A binder at this site faces two chemical problems at once: covering greasy side chains on the target's strands, and accommodating acidic loops whose carboxylates are costly to take out of water. The target is an N-acylglucosamine-6-phosphate 2-epimerase from an unclassified Ferrovum, and the binder is a nanobody. All structures and binding effects described here are computed rather than measured.

Target sequence: MLVSTFMVGIHHLNDAKLARQHGAQLIEAIHPTDSQSCMSLSELRLITKEFEDVCPVGAFCGEIPLESARWIEAIETLSAAAVDIIMLPIRPPGNLVSVLADTSHLTDLYPTCAVINPDHLPTELSMETLIAAIGGCHWMGICIELDHTLNEAELRALQGWIELIHESDLMAGLSVKQRDEELNTLEADFIRLPLAQLIS

Starting nanobody: EVQLVESGGGLVQPGGSLRLSCVGSGRMKSVWAMGWYRQAPGQEPEFLARILSIGIIKYADSVKGRFTISRDLAKSTVYLQMDYLKPEDTAVYYCNAAGYFSEEEAWGQGTQVTVSS

Here is the predicted structure of the unmutated complex.
């Protein structure tokens, strides 16, 4: 049985400490109440300083509409806090080409993982096309959100998308709302989950 | 998946300098941190310096001010500049890489540094 690598969503420094105690390999800082904002700079700095020698600290950028300039403000906040990974939601159809072009200037100093959801793609955009577009940029990975328990056909499709992500030389993540041991049979690099699902 | 190769070790007189290199290959996008350790015979490995992918550097107190870690991202190479070397610095020096999503660390083969008259 493969041991899953967990990226665990947390809202406060004490949550991050608890996640580490329960085996989280990577911490993701998420604004505690506002899904459209990243965590505050002051709280982020507390977390990144605490875990600087311990593990990577990621942070969710916020559910910012692709047309909004607030991406720059969020990236500046995460960078000022010395966050190791930016978790950036990509919600097509918006200005996908423009957003990807703007983010293609991110250096290794701003490692970025795209968070995408196959259930929310426009009809004209396949997962394969989106994965290829992201693979043409200077990103580190793609994290696929799973809104429900998958049937066998959906699991096979998911495995195919993981393979495509790896063929693009990217890390592959799976984001779940509740723990699902069937996902351990897939070749994902990490499982993204809430703290409550790690400690239960 | 990540491979590391050190070079630059050798024999040097006390007070001298050496520059070690570590070339990485493979899935380098997965690398969170690269650093240097050393091990003298019969001793535990000693941390020396680390550089995170985002550029933050840490040194062990024992080498702060004498050793400098740096990198060339285009060459996937990390360096350790060692100045004012002392006989106590004699050891095998290892390059190390830690991944974002793996607890398994990559290690190079090691390069010998000998500080002697």
């Amino acid at each position: 049985m493969l041991v899953s690598t967990f990226m665990v969503g947390i809202h406060h420094l004490n949550d991050a400490k608890l996640a580490r105690q329960h085996g989280a390999q990577l911490i993701e800082a998420i604004h505690p109440t506002d899904s459209q904002s990243c965590m505050s700079l002051s709280e982020l700095r507390l977390i990144t300083k605490e875990f600087e020698d311990v593990c990577p600290v990621g942070a969710f950028c916020g559910e910012i509409p692709l047309e909004s300039a607030r991406w720059i403000e969020a990236i500046e906040t995460l960078s000022a806090a010395a966050v190791d990974i930016i978790m950036l939601p990509i919600r097509p159809p918006g200005n996908l080409v423009s957003v990807l072009a703007d983010t293609s200037h991110l250096t290794d100093l701003y490692p970025t993982c795209a968070v995408i959801n196959p259930d929310h793609l426009p009809t004209e955009l396949s997962m394969e096309t989106l994965i290829a577009a992201i693979g043409g940029c200077h990103w580190m990975g793609i994290c696929i959100e799973l809104d429900h328990t998958l049937n066998e056909a959906e699991l096979r499709a998911l495995q195919g998308w993981i393979e495509l992500i790896h063929e693009s030389d990217l890390m592959a993540g799976l984001s779940v709302k509740q723990r699902d041991e069937e996902l351990n049979t897939l070749e994902a690099d990490f499982i993204r989950l809430p703290l409550a699902q790690l400690i239960s | 998946e990540v491979q590391l190769v050190e070079s630059g070790g050798g024999l040097v007189q006390p007070g001298g300098s050496l520059r070690l290199s570590c070339v990485g290959s493979g899935r380098m996008k997965s690398v969170w941190a690269m650093g240097w350790y050393r091990q003298a015979p019969g001793q535990e490995p000693e941390f020396l310096a680390r550089i995170l992918s985002i550029g933050i550097i840490k040194y062990a107190d024992s080498v702060k001010g004498r050793f400098t870690i740096s990198r060339d991202l285009a060459k996937s190479t990390v360096y350790l500049q060692m100045d004012y070397l002392k006989p106590e610095d004699t050891a095998v020096y290892y390059c190390n890489a830690a991944g974002y999503f793996s607890e398994e660390e990559a290690w190079g083969q090691g390069t010998q540094v000998t500080v002697s008259s």

Numbering runs sequentially along each chain, without an antibody scheme. Substitutions are always in the binder, and each mutant is compared with the baseline, the best design so far.

Binder Lys58, in CDR2, rests against target Asp53 and forms a salt bridge with it. Would K58R be a predicted gain or loss for binding?

Result: Neither, and the baseline stands. Arg58 makes the same contacts, so either positive side chain seems to serve.

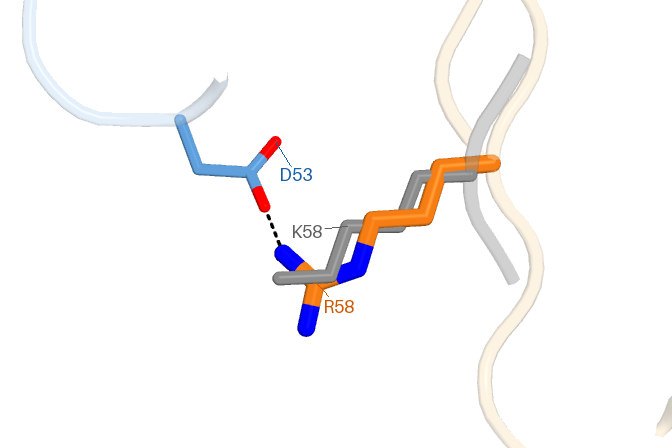
K58R beside target Asp53, with the old side chain gray, the new one orange and target residues blue. In every panel, a dashed line is a polar contact in that particular model; a bond that most other predictions lack is treated as absent in the text.

Binder Ser53, in CDR2, only grazes target Pro111. Is S53G predicted to help, hinder or do neither?

Result: It helps, and S53G joins the baseline. Gly53 makes no lasting contact, so contacts do not explain the gain; glycine may let the loop settle more comfortably.

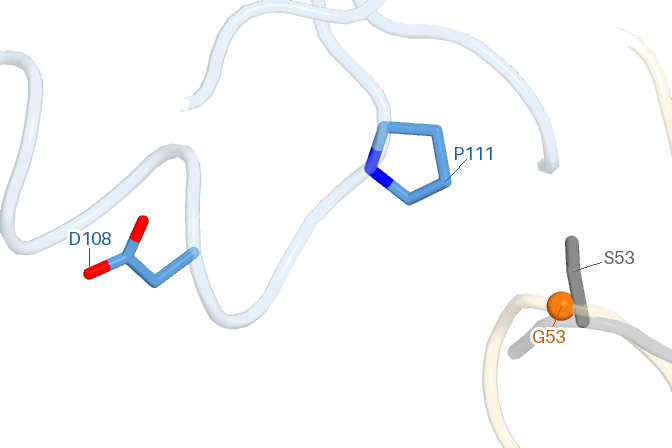
S53G with target Asp108 and Pro111.

Binder Trp32, in CDR1, lies against target Cys55, Pro56 and Asp84, hydrogen-bonding to the last. Binder Phe101, in CDR3, nestles among target Leu26, Ile85, Met140, Met171, Asp189 and Phe190, its backbone bonded to Thr5. Is predicted binding preserved with W32Y and F101L together?

Result: No, it falls sharply, and the mutant cannot be placed reliably on the target. Both smaller side chains may cover less nonpolar surface, but their effects cannot be separated.

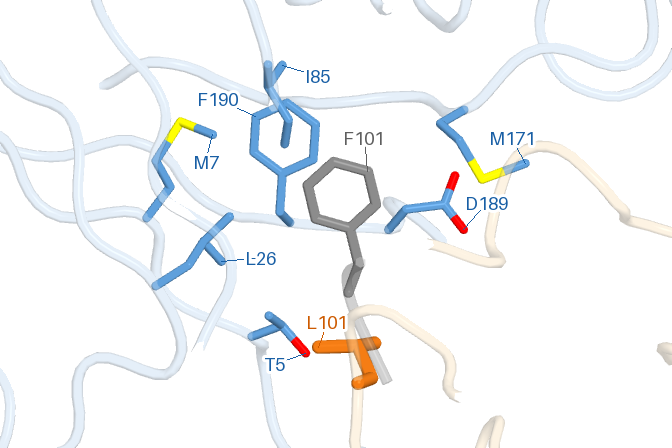
F101L overlaid on the earlier pose, with target Thr5, Leu26, Ile85, Met171 and Phe190.

Binder Lys29, in CDR1, hydrogen-bonds to the backbone of target Trp139 and leans on Leu170. What would you expect from K29L?

Result: A predicted decline. Leu29 merely brushes target Trp139, Met140 and Asp169. The likely cost is the hydrogen bond, which a hydrocarbon side chain cannot donate.

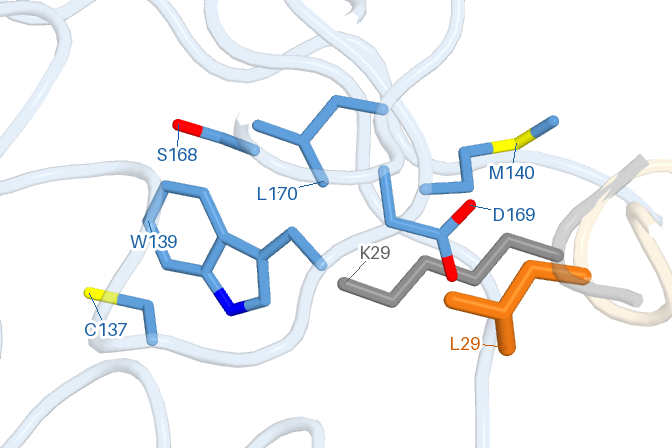
K29L near target Trp139, Met140, Asp169 and Leu170.

Binder Arg50, in CDR2, pairs with target Asp53, while binder Tyr100, in CDR3, sits against target Pro56, Asp84, Ile85 and Met140. Suppose R50K and Y100R were present. Would the modelled binder be poorer?

Result: Yes, far poorer, with no dependable binding geometry. R50K keeps its charge, whereas Y100R brings charge to a largely nonpolar patch. That makes Y100R the likelier cause, though this pair cannot establish it.

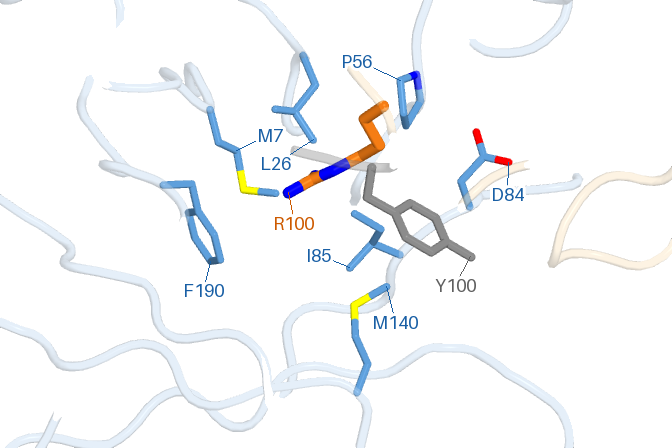
Y100R overlaid on the earlier pose, with target Pro56, Asp84, Ile85 and Met140.

Binder Tyr100 covers that patch around target Pro56 and Ile85 with its ring. On predicted affinity, should Y100T be carried forward?

Result: No; it appears to undermine binding severely, and no trustworthy pose emerges. Threonine keeps a hydroxyl but is probably too short to replace the ring.

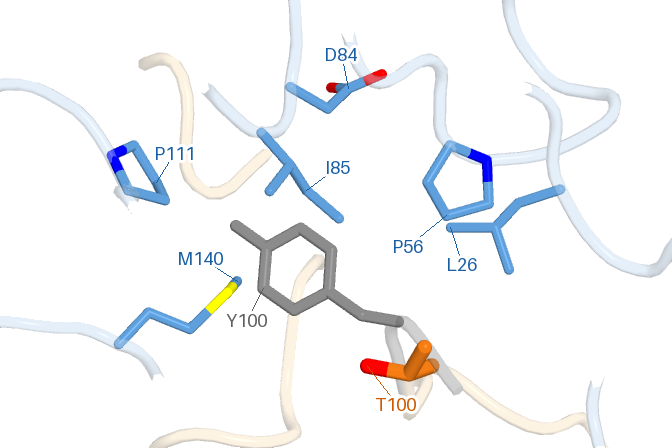
Y100T overlaid on the earlier pose, with target Pro56, Asp84, Ile85 and Met140.

Binder Ile56, in CDR2, just reaches target Ala82. Would I56L be a computed gain or loss?

Result: Neither, so isoleucine stays. Leu56 has no persistent contact, suggesting a peripheral position. Binder Arg50 picks up a salt bridge to target Glu52 without evident benefit.

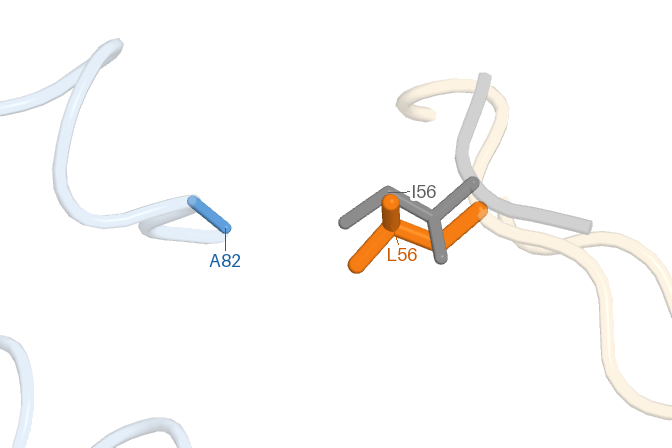
I56L near target Ala82.

Binder Gly26, in CDR1, makes no regular contact with the target. What is your verdict on G26R: a help, a hindrance or neither?

Result: A large predicted hindrance. Arg26 makes no regular contact either. Elsewhere, binder Lys58 trades its salt bridge from target Asp53 to Glu52, and binder Trp32 meets target Val54. These shifts hardly explain the loss; perhaps the loop needs glycine's backbone freedom.

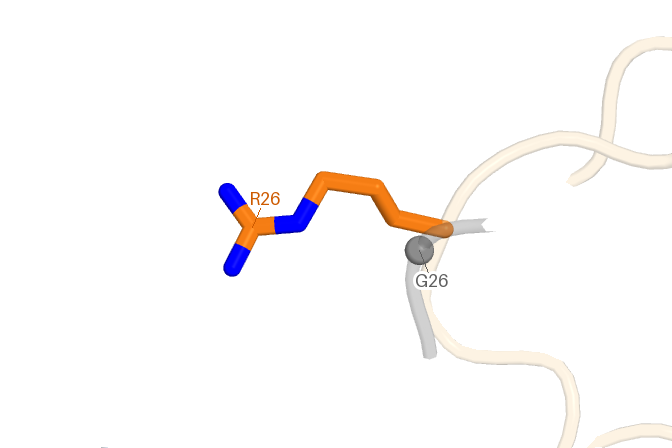
G26R, with no target residue close enough to draw.

Binder Trp32 and Tyr100 both touch target Pro56 and Asp84, with Trp32 hydrogen-bonding to the aspartate. Is modelled binding preserved with W32Y and Y100F?

Result: No, it is greatly reduced, and the pose becomes uncertain. Keeping both positions aromatic is not enough. The indole's fit or the tyrosine hydroxyl may matter, but neither substitution is tested alone.

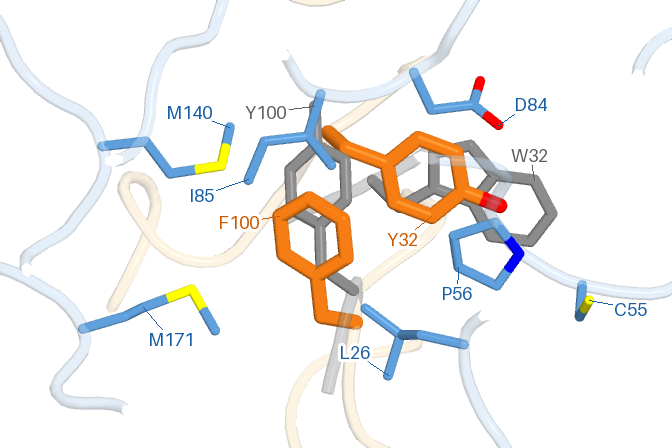
Y100F and W32Y with target Cys55, Pro56, Asp84, Ile85 and Met140.

Binder Tyr100 touches acidic Asp84 as well as Pro56, Ile85 and Met140 on the target. What outcome would you anticipate for Y100K?

Result: A steep predicted decline, leaving no reliable placement. Any attraction to Asp84 apparently cannot repay the loss of the ring.

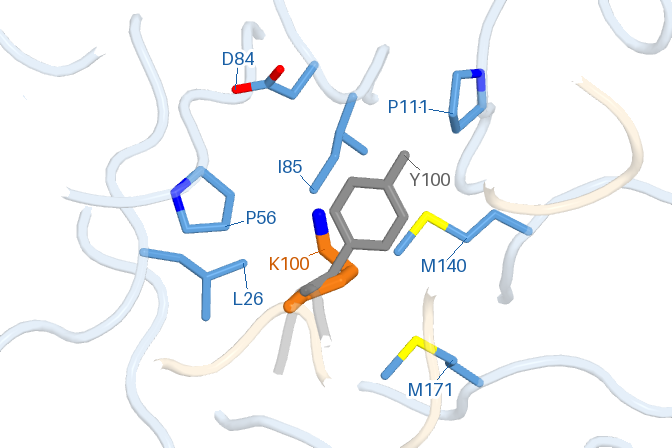
Y100K with target Pro56, Asp84, Ile85 and Met140.

Suppose Y100R alone replaced the binder's ring over target Pro56, Asp84, Ile85 and Met140. Would predicted binding be poorer?

Result: Yes, much poorer, again without a credible pose. Arginine's flat, charged tip seems no substitute for an aromatic face. This substitution suffices to explain the earlier loss with R50K, whose own effect remains unknown.

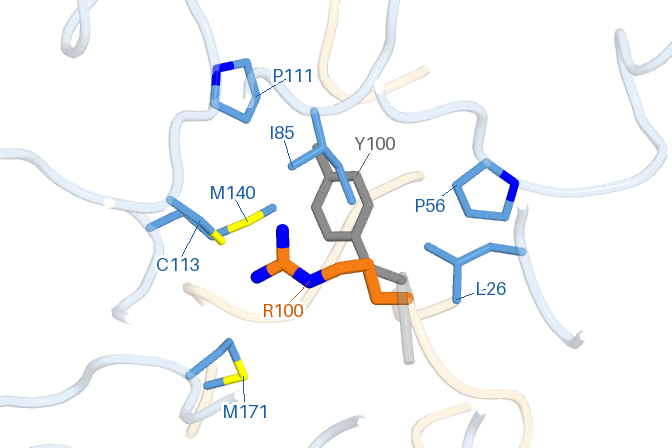
Y100R overlaid on the earlier pose, with target Leu26, Pro56, Ile85 and Met140.

Binder Arg50 forms a salt bridge with target Asp53. Should R50V go into an affinity-maturation round?

Result: No; it is predicted to weaken binding. Short, uncharged Val50 loses touch with the target, and a new bridge from binder Lys58 to target Glu52 apparently does not compensate.

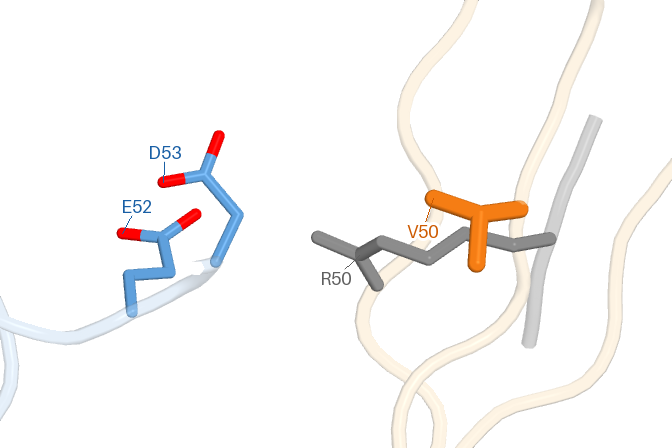
R50V near target Glu52 and Asp53.

Binder Gly99, in CDR3, has no consistent target contact. Would G99F be a predicted gain or loss?

Result: A gain, and G99F joins S53G in the baseline. Phe99 only skims target Pro56, but binder Ile54 now meets target Tyr110, and binder Glu103 pairs with target Arg20. The benefit may be indirect, through the shape of the loop.

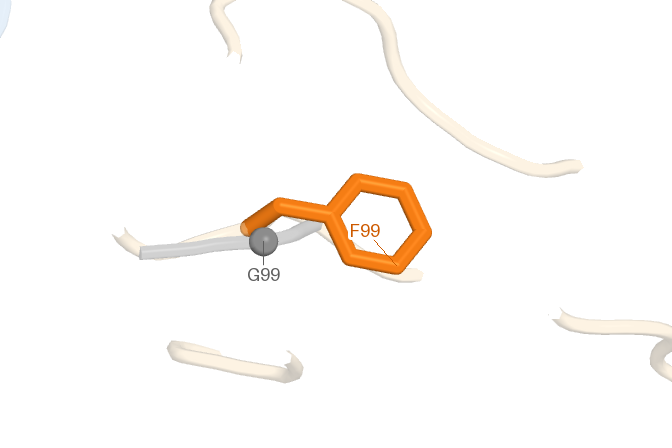
G99F, with no target residue near enough to be shown.

With Phe99 beside it, binder Tyr100 contacts target Pro56, Asp84, Ile85, Pro111 and Met140. In this setting, is Y100K expected to help, hinder or do neither?

Result: It hinders greatly, and the binder cannot be positioned with confidence. The neighboring ring evidently cannot stand in for Tyr100.

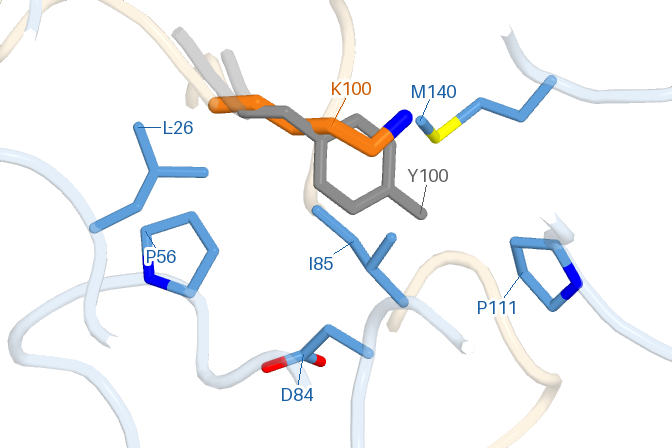
Y100K with target Pro56, Asp84, Ile85, Pro111 and Met140.

Binder Leu52, in CDR2, lightly touches target Asp84. Binder Glu103, in CDR3, pairs with target Arg20 and rests on Gln25. Is predicted binding preserved with L52K and E103P?

Result: Preserved and improved, so both enter the baseline. Lys52 forms a salt bridge with target Asp84 and a hydrogen bond to the backbone of target Glu52. Pro103 gives up the Arg20 bridge and only grazes Gln25. Binder Tyr100 and Ser102 gain backbone hydrogen bonds to Gln25, and Tyr100 also bonds to the Asp84 backbone. Lysine plausibly suits the acidic surroundings while proline steadies CDR3, but neither can be credited alone.

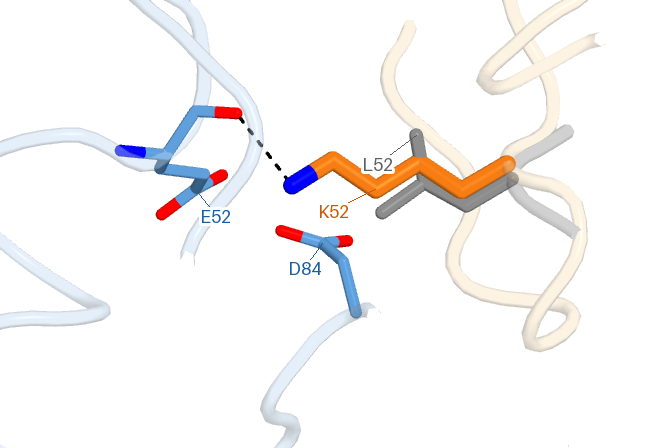
L52K with target Glu52 and Asp84.

Binder Arg27, in CDR1, lies along target Met171 and pairs with Asp189; binder Arg50 now bridges target Glu52 and Asp53. If you tried R27Y with R50S, what would you expect?

Result: A predicted decline. Tyr27 only brushes target Asp169, and Ser50 makes no stable contact. The lost salt bridges are the probable cause, in unknown shares.

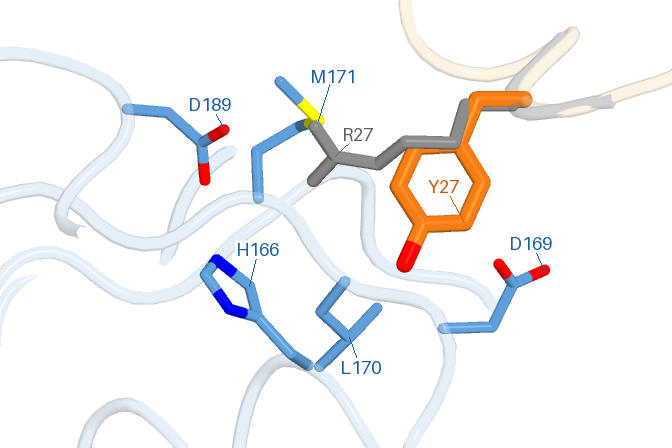
R27Y with target Asp169, Met171 and Asp189.

Binder Ser102, in CDR3, hydrogen-bonds through its backbone to target Gln25. Suppose S102T were present. Would modelled binding be poorer?

Result: No, about as good as before, and serine stays. Thr102 keeps the bond, presumably because a backbone contact depends little on an added methyl group.

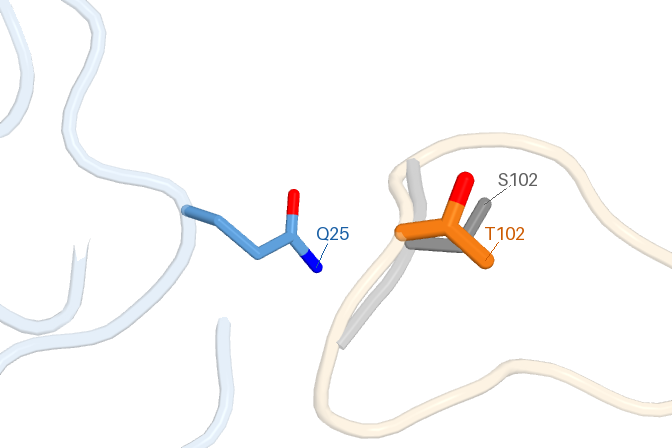
S102T beside target Gln25.

Binder Arg50 pairs with target Glu52 and Asp53, and binder Phe99 skims target Gln25 and Pro56. On predicted affinity, should R50S with F99H be carried forward?

Result: No; the pair seems to undermine binding. Ser50 loses both bridges, His99 just reaches Pro56, and binder Tyr100 loses its backbone bond to Gln25. New contacts from binder Lys29 to target Leu170 and binder Phe101 to target Met7 do not make up for this. The loss fits the other mutants lacking charge at position 50, though F99H may contribute.

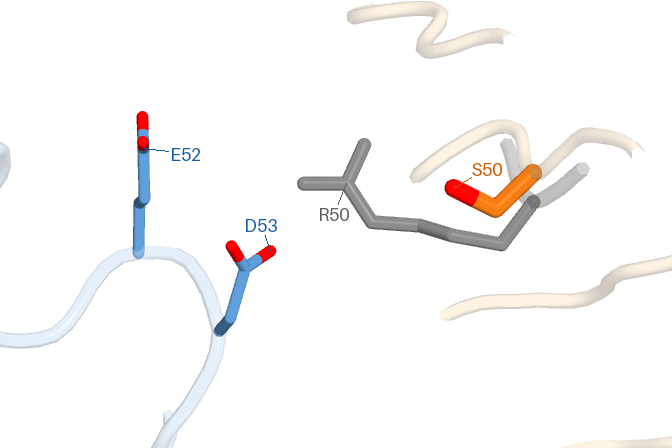
R50S near target Glu52 and Asp53.

The best design overall carries L52K, S53G, G99F and E103P. It is predicted to bind far better than the starting nanobody, with a confidently modelled interface.

Final nanobody: EVQLVESGGGLVQPGGSLRLSCVGSGRMKSVWAMGWYRQAPGQEPEFLARIKGIGIIKYADSVKGRFTISRDLAKSTVYLQMDYLKPEDTAVYYCNAAFYFSPEEAWGQGTQVTVSS

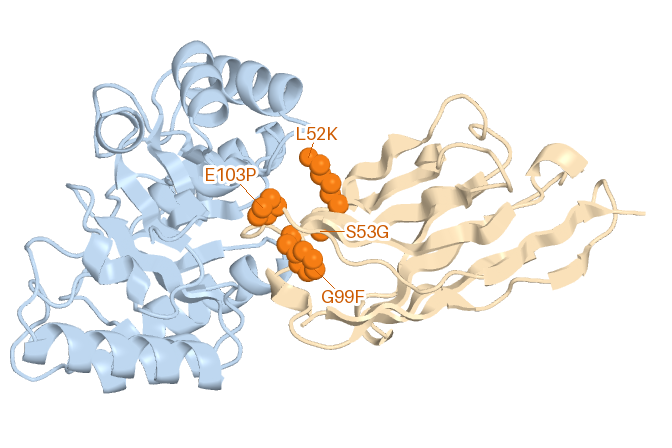
The final complex, with the target pale blue, the binder pale orange and side chains that differ from the start as orange spheres.

For this target, the predictions favor an aromatic core ringed by positive charge. Binder Tyr100 covers target Pro56, Asp84 and Met140, and threonine, lysine and arginine all serve very poorly there. Binder Trp32 lies over target Cys55, Pro56 and Asp84, while binder Phe101 fills the patch around target Leu26, Met171 and Phe190. Both look worth keeping, though each is changed only in paired substitutions.

Around that core, the models favor binder Arg50 and either lysine or arginine at 58 facing the target's Glu52 and Asp53 loop, and binder Lys29 donating a hydrogen bond to the target backbone. Binder Lys52 opposite target Asp84 and binder Arg27 opposite target Asp189 fit the pattern, on evidence from paired changes. Gly26, Gly53 and Phe99 are preferred in the binder despite little direct contact, as is Pro103 alongside Lys52, while positions 56 and 102 accept the conservative swaps tried. The predictions argue against shrinking or charging the aromatic core, removing positive charge from its rim, and assuming that a residue without contacts is free to change.